# Minibinder design against a Flavobacterium DUF4292 protein

The target was a DUF4292 domain-containing protein from Flavobacterium, possibly just one domain of it. The starting design was a 66-residue minibinder with three helices.

Target sequence: MKSKILIIAFTLLFTLISCKGEKDNILNPENTLKDEKKNEFFSVEMSVICTREDNFAVYYTEDGTINFTGEKAIWSGVLGQEGSQKVMFNFPEDVIPTHIRFDLGFNKEQGDITVEKFKLDYYGKSFEAKGSDFLKYFIQNDSVKTEINEVNGTITILKNPKGFSPPFYYPHQALLDEISKITN

Starting binder: SDEEKQYHLDFINSQLAFNGLEVVTKEQFRKFFEKYIVKEGLKFHGNLTKEQLQEVLKAIEEAAKE

The predicted pose of the binder on its target:
Amino acid sequence: MKSKILIIAFTLLFTLISCKGEKDNILNPENTLKDEKKNEFFSVEMSVICTREDNFAVYYTEDGTINFTGEKAIWSGVLGQEGSQKVMFNFPEDVIPTHIRFDLGFNKEQGDITVEKFKLDYYGKSFEAKGSDFLKYFIQNDSVKTEINEVNGTITILKNPKGFSPPFYYPHQALLDEISKITN
Amino acid sequence: SDEEKQYHLDFINSQLAFNGLEVVTKEQFRKFFEKYIVKEGLKFHGNLTKEQLQEVLKAIEEAAKE
């Protein structure tokens, strides 16, 4: 009986946290740390526009392969809003990735996602690209049907007859080269 | 459904590992996923604090024993 009371309170807390984020399009002073680089370790920054809240991820490997695992992923919450937002993926101190994969949310109700730019940083070295160059650095994957507007970097998630599958993109060789340049 | 479970597991396990906490298997996670995420509609948005991750671990362990 007492464990059910704890579980109910736990569920209620998570529900309240989830609902609270829906309300604000206004800049919150507490979000200042999310807009700033916290450390010199490897990081990925994306400037995006999306209309529904979601969780984006950067999966990574350190071994020169594309064998991504769930434990090696950096997640970041994104707001549903009309304006641009910065999404930061800050890697742990001792991690130097060889490959990264972008997972662009799992909200079934998500609309188009515009990637305006993305940036890699490592100890003062950086690489930046426009979202319109997305397919130069990322491989469109046959398992998840998306359409990418190469003029403005807008990603449209196409219908999947088998149900929703989160879109993700493997790294192109050009991206691997840029990662290597800033980490060596 | 199995893909959805895998994504929620990845969301939790990556954060557990980042905070130095022990990760859970898909089997350990299964009943928590069915009870709280599927049936009760629990949703995660943004990273969890270490304290919240510890509460999630407790709930996963309790659900796995039921």

The site centered on the target's strands around Asn55, Tyr59, Trp75 and Asp103, and extended to nearby loops and a hydrophobic helix bearing Phe10 and Phe14.

All structures and binding outcomes here were estimated by computation, and none was measured. Each trial applied swaps to the baseline, the best binder up to that point.

## 1. L42M + L48E

The predicted change in binding for L42M + L48E was a large decrease. Both binder leucines lay in a loop and grazed target Phe14, with Leu42 also near target Thr11 and Thr15. The variant could not be placed reliably. A charge beside a hydrophobic helix may have been costly, but neither swap was tested alone.

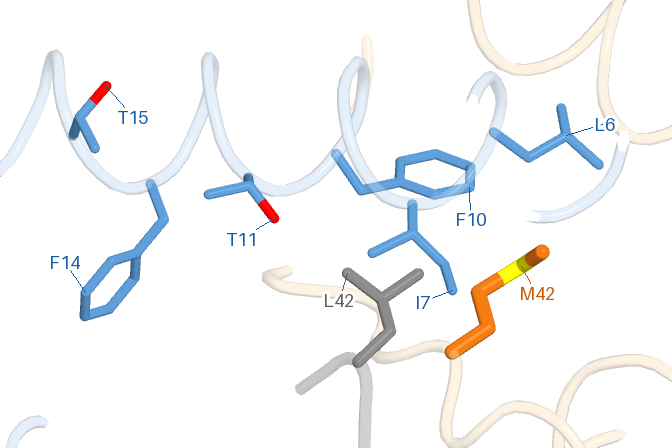
L42M near target Thr11, Phe14 and Thr15, with the old side chain gray, the new one orange and target residues blue. Dashes in these pictures mark polar contacts in a single prediction; the discussion ignores those that don't recur across predictions.

## 2. E22K + Q54K

Compared with the baseline, the predicted outcome for E22K + Q54K was a gain. Binder positions 22, in a loop, and 54, in helix 3, made no consistent contact before or after. The binder became more positive and settled somewhat differently, but no contact at either position explained the gain. This variant became the baseline.

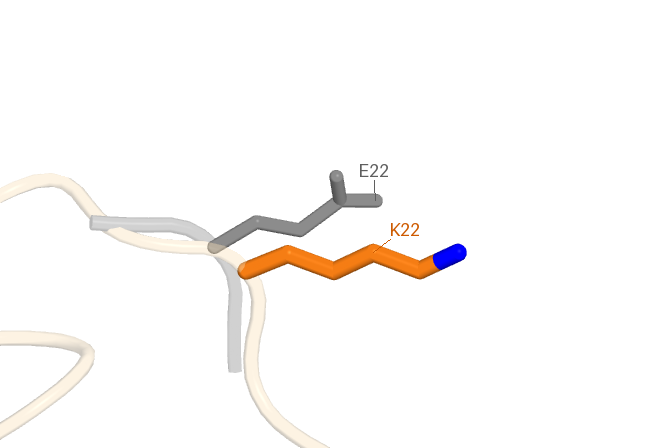
E22K, with no target residue close enough to draw.

## 3. E4F + D10A

The E4F + D10A variant was predicted to associate far less readily than the baseline. In helix 1, binder Glu4 had skimmed target Lys108, while Asp10 hydrogen-bonded to target Tyr59 and lay against it and Gly70. No dependable binding mode emerged. Alanine cannot make that side-chain bond, a plausible cost, though the swaps also removed a negative charge near the target's lysine.

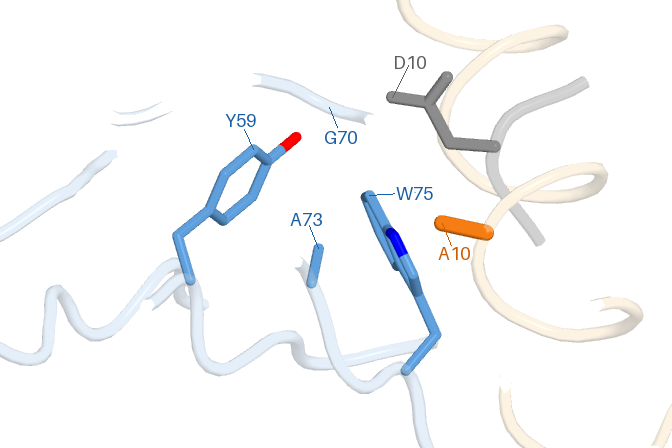
D10A with target Tyr59, Gly70, Ala73 and Trp75.

## 4. D10T + F11I

For D10T + F11I, predicted binding fell sharply. Besides replacing the partner of target Tyr59, this removed binder Phe11, a helix 1 ring resting against target Asn55 and Trp75. The variant's placement was uncertain. Both replacements are β-branched, which suits helices poorly, and either may have failed to reach its old partners.

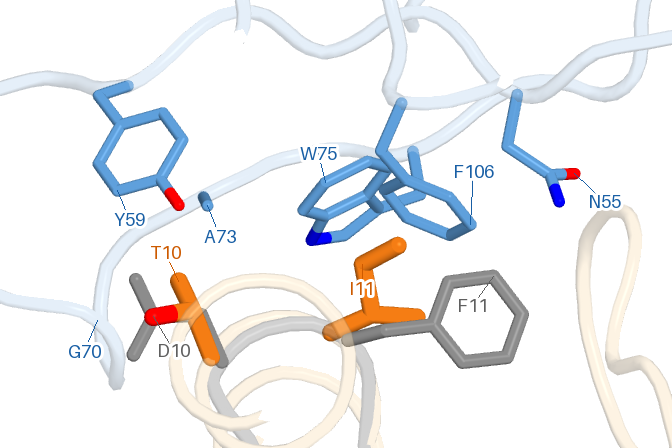
D10T + F11I overlaid on the earlier pose, with target Asn55, Tyr59 and Trp75.

## 5. Q52M

Against the baseline, the expected outcome for Q52M was a loss. Binder residue 52, in helix 3, touched target Leu13 as either glutamine or methionine, so the more hydrophobic side chain found no new partner. Elsewhere, binder Leu42 lost contact with target Phe14, though whether that caused the loss was unclear.

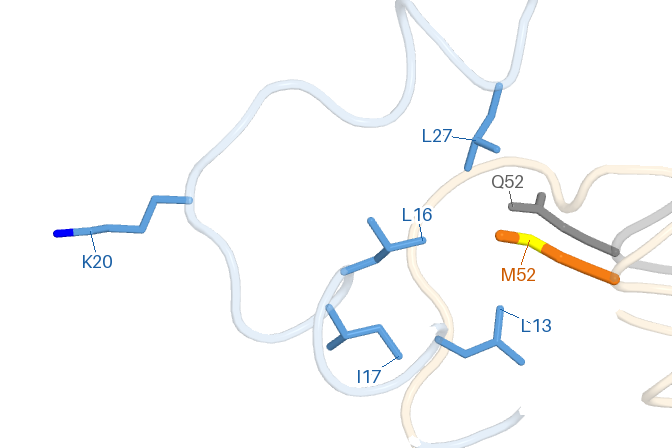
Q52M with target Leu13, Leu16 and Ile17.

## 6. Y7T + H8L

The Y7T + H8L variant was modelled as associating far less readily. In helix 1, binder Tyr7 had nestled among target Trp75, Phe106 and Pro166 while touching and hydrogen-bonding to Asp103. Binder His8 had leaned on target Phe106. No reliable complex emerged. Threonine was probably too short to replace tyrosine's ring and distant hydroxyl, although H8L may have contributed.

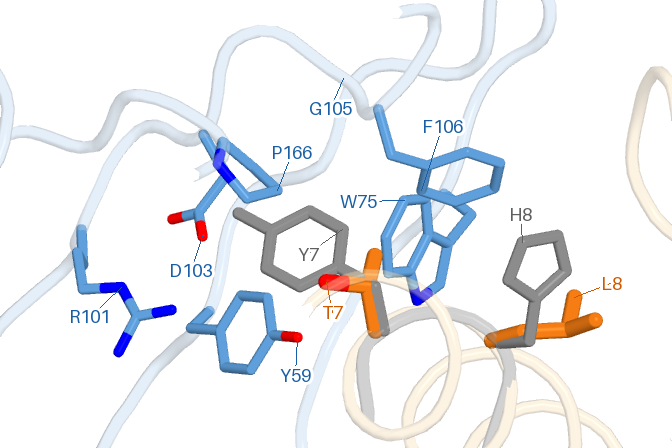
Y7T + H8L overlaid on the earlier pose, with target Trp75, Asp103, Phe106 and Pro166.

## 7. F32W + F44R

The computed change in binding for F32W + F44R was a large decrease. Binder Phe32, in helix 2, had no regular target partner. Phe44, in the loop after that helix, had lain against target Phe14 and bonded through its backbone to target Asn55. The variant had no well-defined pose. Arginine may have suited that nonpolar contact poorly, or tryptophan may have disturbed the binder's fold.

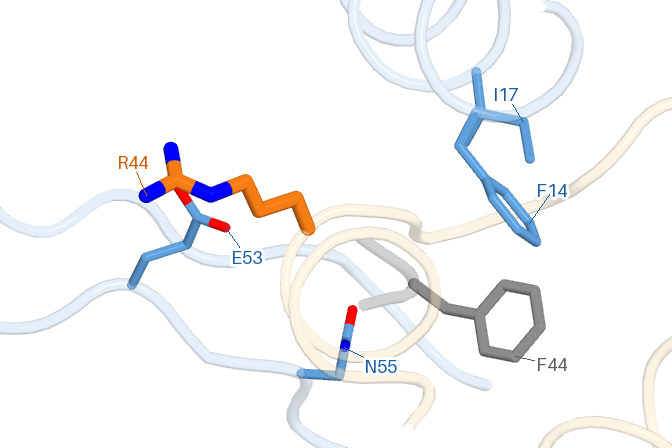
F44R overlaid on the earlier pose, with target Phe14, Ile17, Glu53 and Asn55.

## 8. L42K

Relative to the baseline, the predicted outcome for L42K was a gain. The binder's loop leucine had touched target Phe14, whereas lysine lay against target Leu27 in a shifted pose. Lysine can offer its hydrocarbon stem to a nonpolar neighbor while keeping its charge in water, which may have suited this spot. L42K was carried forward.

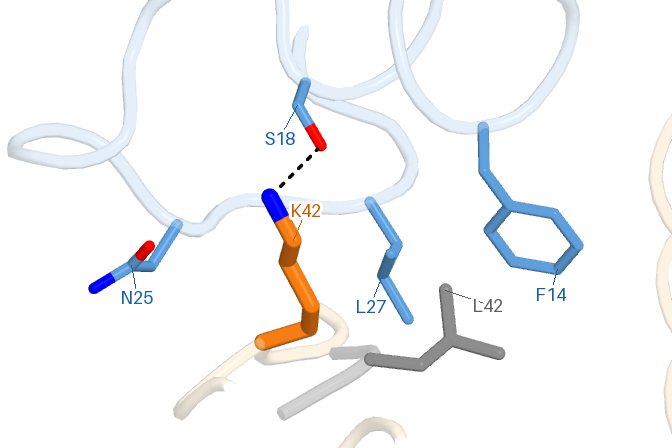
L42K with target Phe14, Asn25 and Leu27.

## 9. K42V + N47Y

The K42V + N47Y variant was expected to associate far less readily. In the binder's loop, Lys42 had touched target Leu27 and Asn47 had hydrogen-bonded to the backbone of target Trp75. The variant could not be positioned with confidence. Valine's short reach or tyrosine's bulk in place of a compact amide could have been responsible.

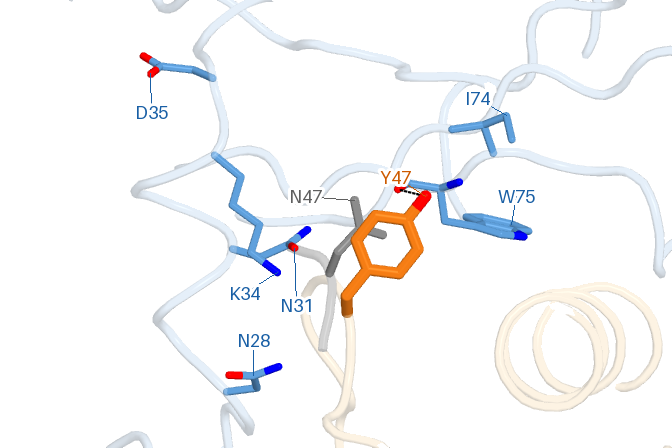
N47Y with target Asn28, Ile74 and Trp75.

## 10. F11Q + S14N

Predicted binding dropped steeply with F11Q + S14N. In helix 1, binder Phe11 had covered target Asn55 and Trp75, and Ser14 had sat against target Glu71 and Ala73. No trustworthy pose was found. As in trial 4, losing the Phe11 ring may have mattered, but asparagine could also have crowded the serine's space.

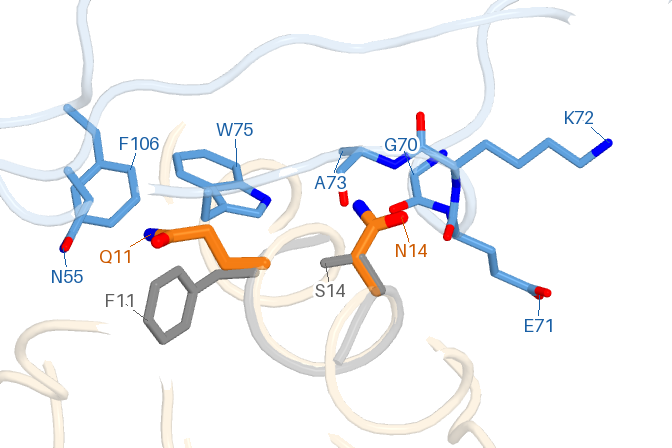
F11Q + S14N overlaid on the earlier pose, with target Asn55, Glu71, Ala73 and Trp75.

## 11. H45K + T49S

With the baseline as reference, the computed outcome for H45K + T49S was a large loss. At binder loop position 45, lysine kept histidine's contacts with target Ile26, Asn28 and Glu53 and added a salt bridge to Glu53. However, the hydrogen bonds to the backbones of target Asp54 and Val78 disappeared.

Binder Ser49 brushed target Asn31, where threonine had had no stable partner, and binder Phe11 and Asn47 gained contact with target Phe106 and Trp75, respectively. The histidine's bonds were probably worth more than these additions, though T49S was not tested separately.

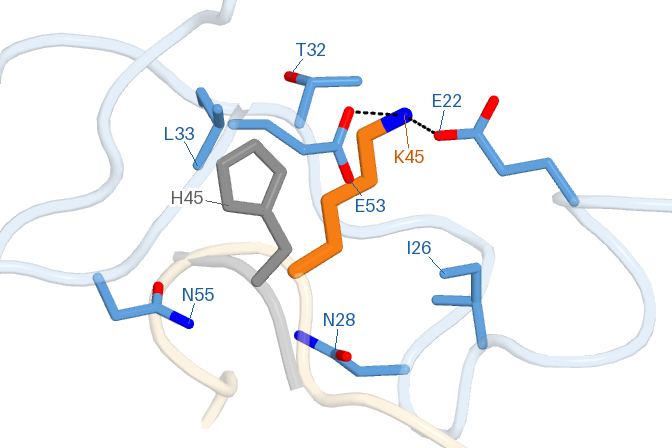
H45K with target Ile26, Asn28 and Glu53.

## 12. Y7V + L48Q

The Y7V + L48Q variant was predicted to associate far less readily. Binder Val7 still touched target Trp75, Phe106 and Pro166 but lost Asp103 entirely. Binder Gln48 gave up leucine's contact with target Asn28. The pose moved, and binder Phe11 reached target Phe106. Nonpolar contact alone seemed insufficient at position 7, although L48Q may have shared the cost.

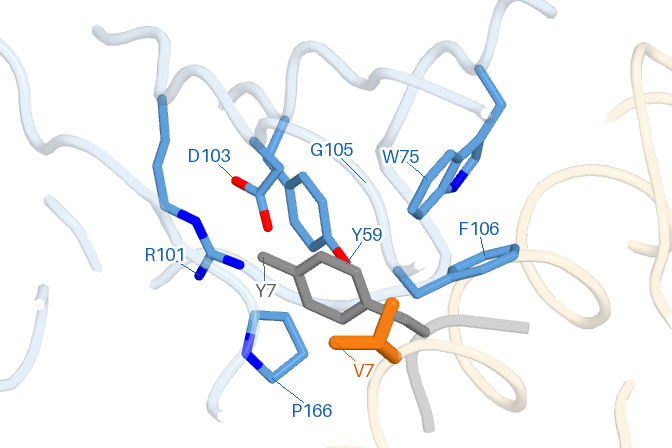
Y7V with target Trp75, Asp103, Phe106 and Pro166.

## 13. Y7I + G46D

The modelled change in binding for Y7I + G46D was a large decrease. The binder adopted a different pose, with Ile7 against target Lys162 and Gly163, away from tyrosine's partners. Binder Gly46 had bonded through its backbone to target Asn28 and Asn55, whereas Asp46 formed a salt bridge with target Lys108. Losing either the tyrosine or the glycine's compactness could have undone the original arrangement.

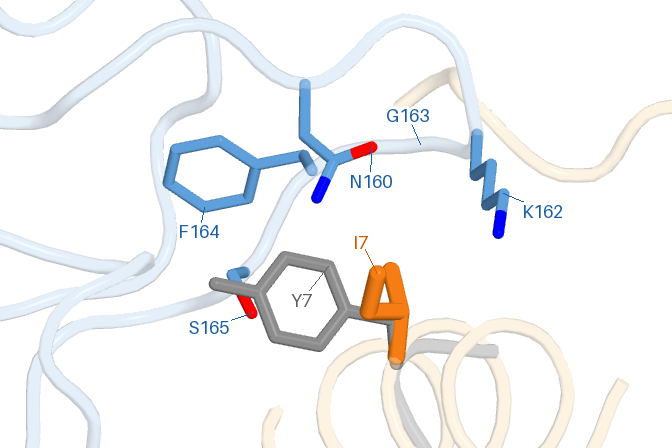
Y7I, with the old binder overlaid on the new pose, near target Lys162 and Gly163.

## 14. K43M + Q52L

Compared with the baseline, the expected outcome for K43M + Q52L was a large loss. Binder Lys43 had formed backbone-to-backbone hydrogen bonds with target Asn25 and Leu27. In the altered pose, Met43 instead touched target Ile17, Phe106 and Asn107, and binder Leu52 lost glutamine's slight contact with target Asn28.

Binder Phe11 and His45 gained contact with target Phe106 and Asp54, respectively, but Asn47 lost its bond to target Trp75. The new packing apparently did not make up for the loop's lost hydrogen bonds.

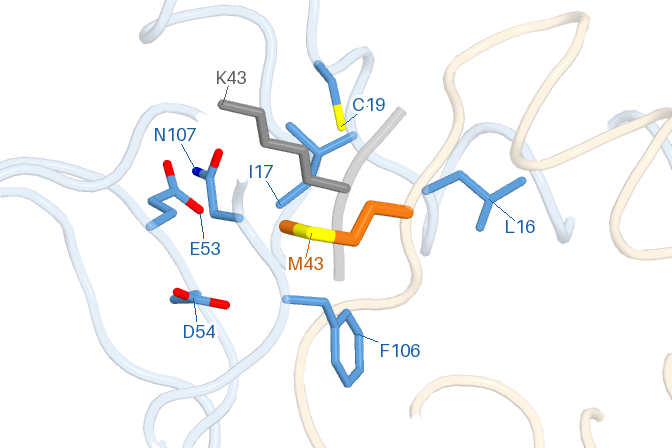
K43M with target Ile17, Phe106 and Asn107.

## 15. Y7T + L48S

The Y7T + L48S variant was computed to associate far less readily. The swaps removed the Tyr7 ring, its bond to target Asp103, and the leucine lying against target Asn28. No reliable placement emerged. The result resembled trial 6 despite a different second swap, which pointed toward Tyr7 without isolating it.

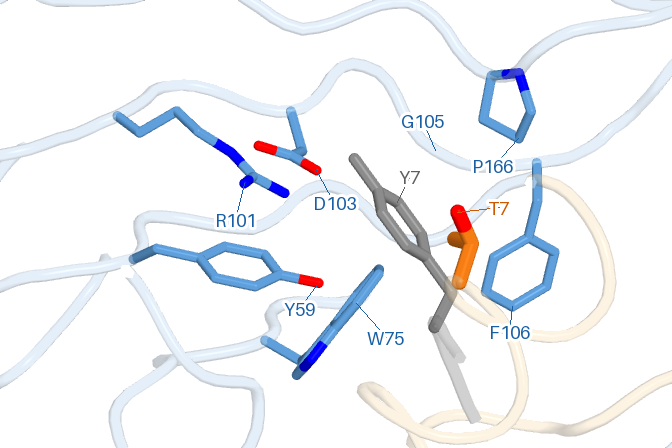
Y7T with target Trp75, Asp103, Phe106 and Pro166.

## 16. F18Q + I37M

Predicted binding increased with F18Q + I37M. In helix 1, binder Phe18 had rested on target Pro92, while Gln18 hydrogen-bonded to the backbone of target Ala73. In helix 2, Met37 lost isoleucine's faint contact with target Leu27. Binder Lys43 and His45 gained contact with target Ile26 and Asp54, respectively. An amide suits exposed strand backbone and may have helped, but the credit could not be divided. Both swaps entered the baseline.

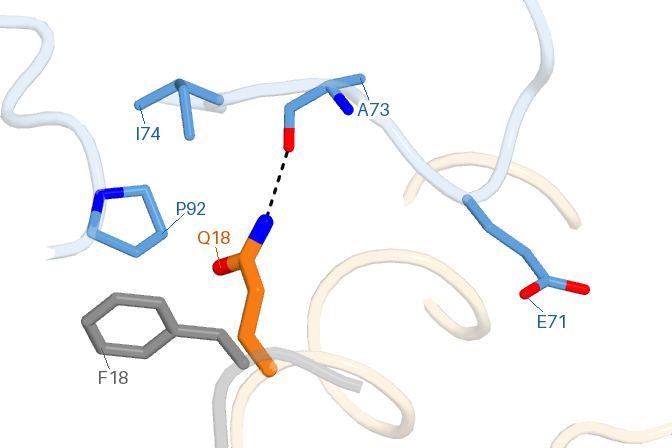
F18Q with target Glu71, Ala73, Ile74 and Pro92.

## 17. S14H + K43F

Against the baseline, the predicted outcome for S14H + K43F was a large loss. Binder Ser14 had fitted against target Glu71 and Ala73 and hydrogen-bonded to Trp75, whereas His14 touched target Ile74 and Trp75 without that bond. Binder Phe43 kept none of lysine's interactions: the backbone bonds, contact with target Ile26 and a salt bridge to target Glu53.

As the binder moved, Asp10 met target Trp75 and His45 met target Phe106 and Asn107, while binder Glu3, Gln18 and Val23 lost their partners. Either ring may have displaced the binder.

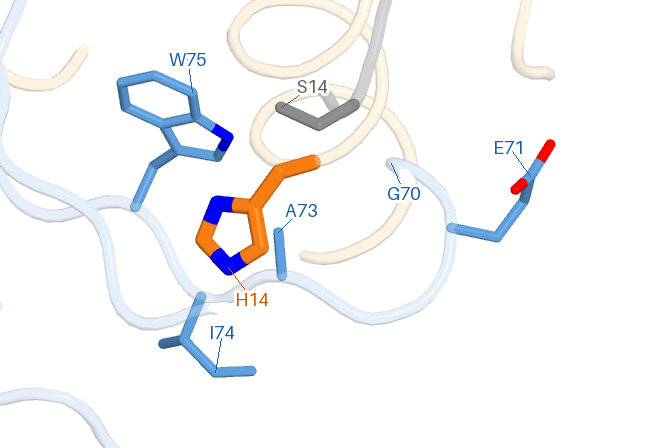
S14H with target Glu71, Ala73, Ile74 and Trp75.

## 18. Q15M

The Q15M variant was predicted to associate far less readily than the baseline. Binder Gln15, in helix 1, had only grazed target Trp75, yet methionine there left the complex without a dependable pose. So light a contact did not explain an effect this large.

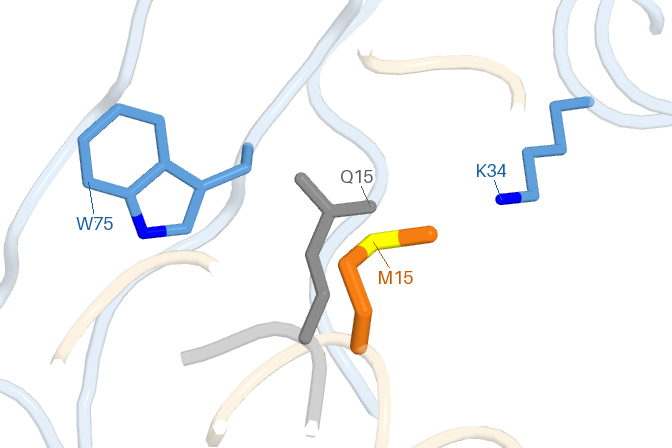
Q15M with target Lys34 and Trp75.

## What the predictions favor

The best design came from trial 16 and carried F18Q + E22K + I37M + L42K + Q54K. It had a confidently modelled interface and was predicted to bind far better than the start.

Final binder: SDEEKQYHLDFINSQLAQNGLKVVTKEQFRKFFEKYMVKEGKKFHGNLTKEQLKEVLKAIEEAAKE

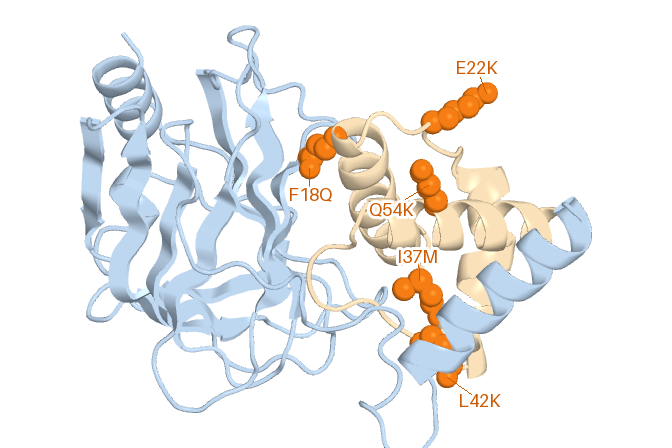
The final complex, with the target pale blue, the binder pale orange and side chains that differ from the start as orange spheres.

Most swaps came in pairs, so preferences at single positions were largely inferred. In helix 1, the predictions favored aromatic rings at binder positions 7 and 11 against target Trp75 and Phe106, with the Tyr7 hydroxyl reaching target Asp103. Around them, they favored polar side chains: Asp10 for target Tyr59, a small Ser14 for target Trp75, Gln15 over methionine, and Gln18 for the backbone of target Ala73.

The binder's loop at positions 42–48 formed the other anchor. The predictions favored Lys42 along target Leu27, Lys43 near target Glu53, and nonpolar Phe44 and Leu48 against target Asn28. They also favored His45, Gly46 and Asn47, which hydrogen-bonded to the target's strands and to Asn28. At the edge, binder Tyr36 and Ala59 offered nonpolar surface to the target's helix around Phe10.

The changes to avoid were shrinking Tyr7 or Phe11, enlarging Ser14 or Gly46, making positions 15, 43 or 52 hydrophobic, and trading the loop's hydrogen bonds for a new salt bridge or extra packing.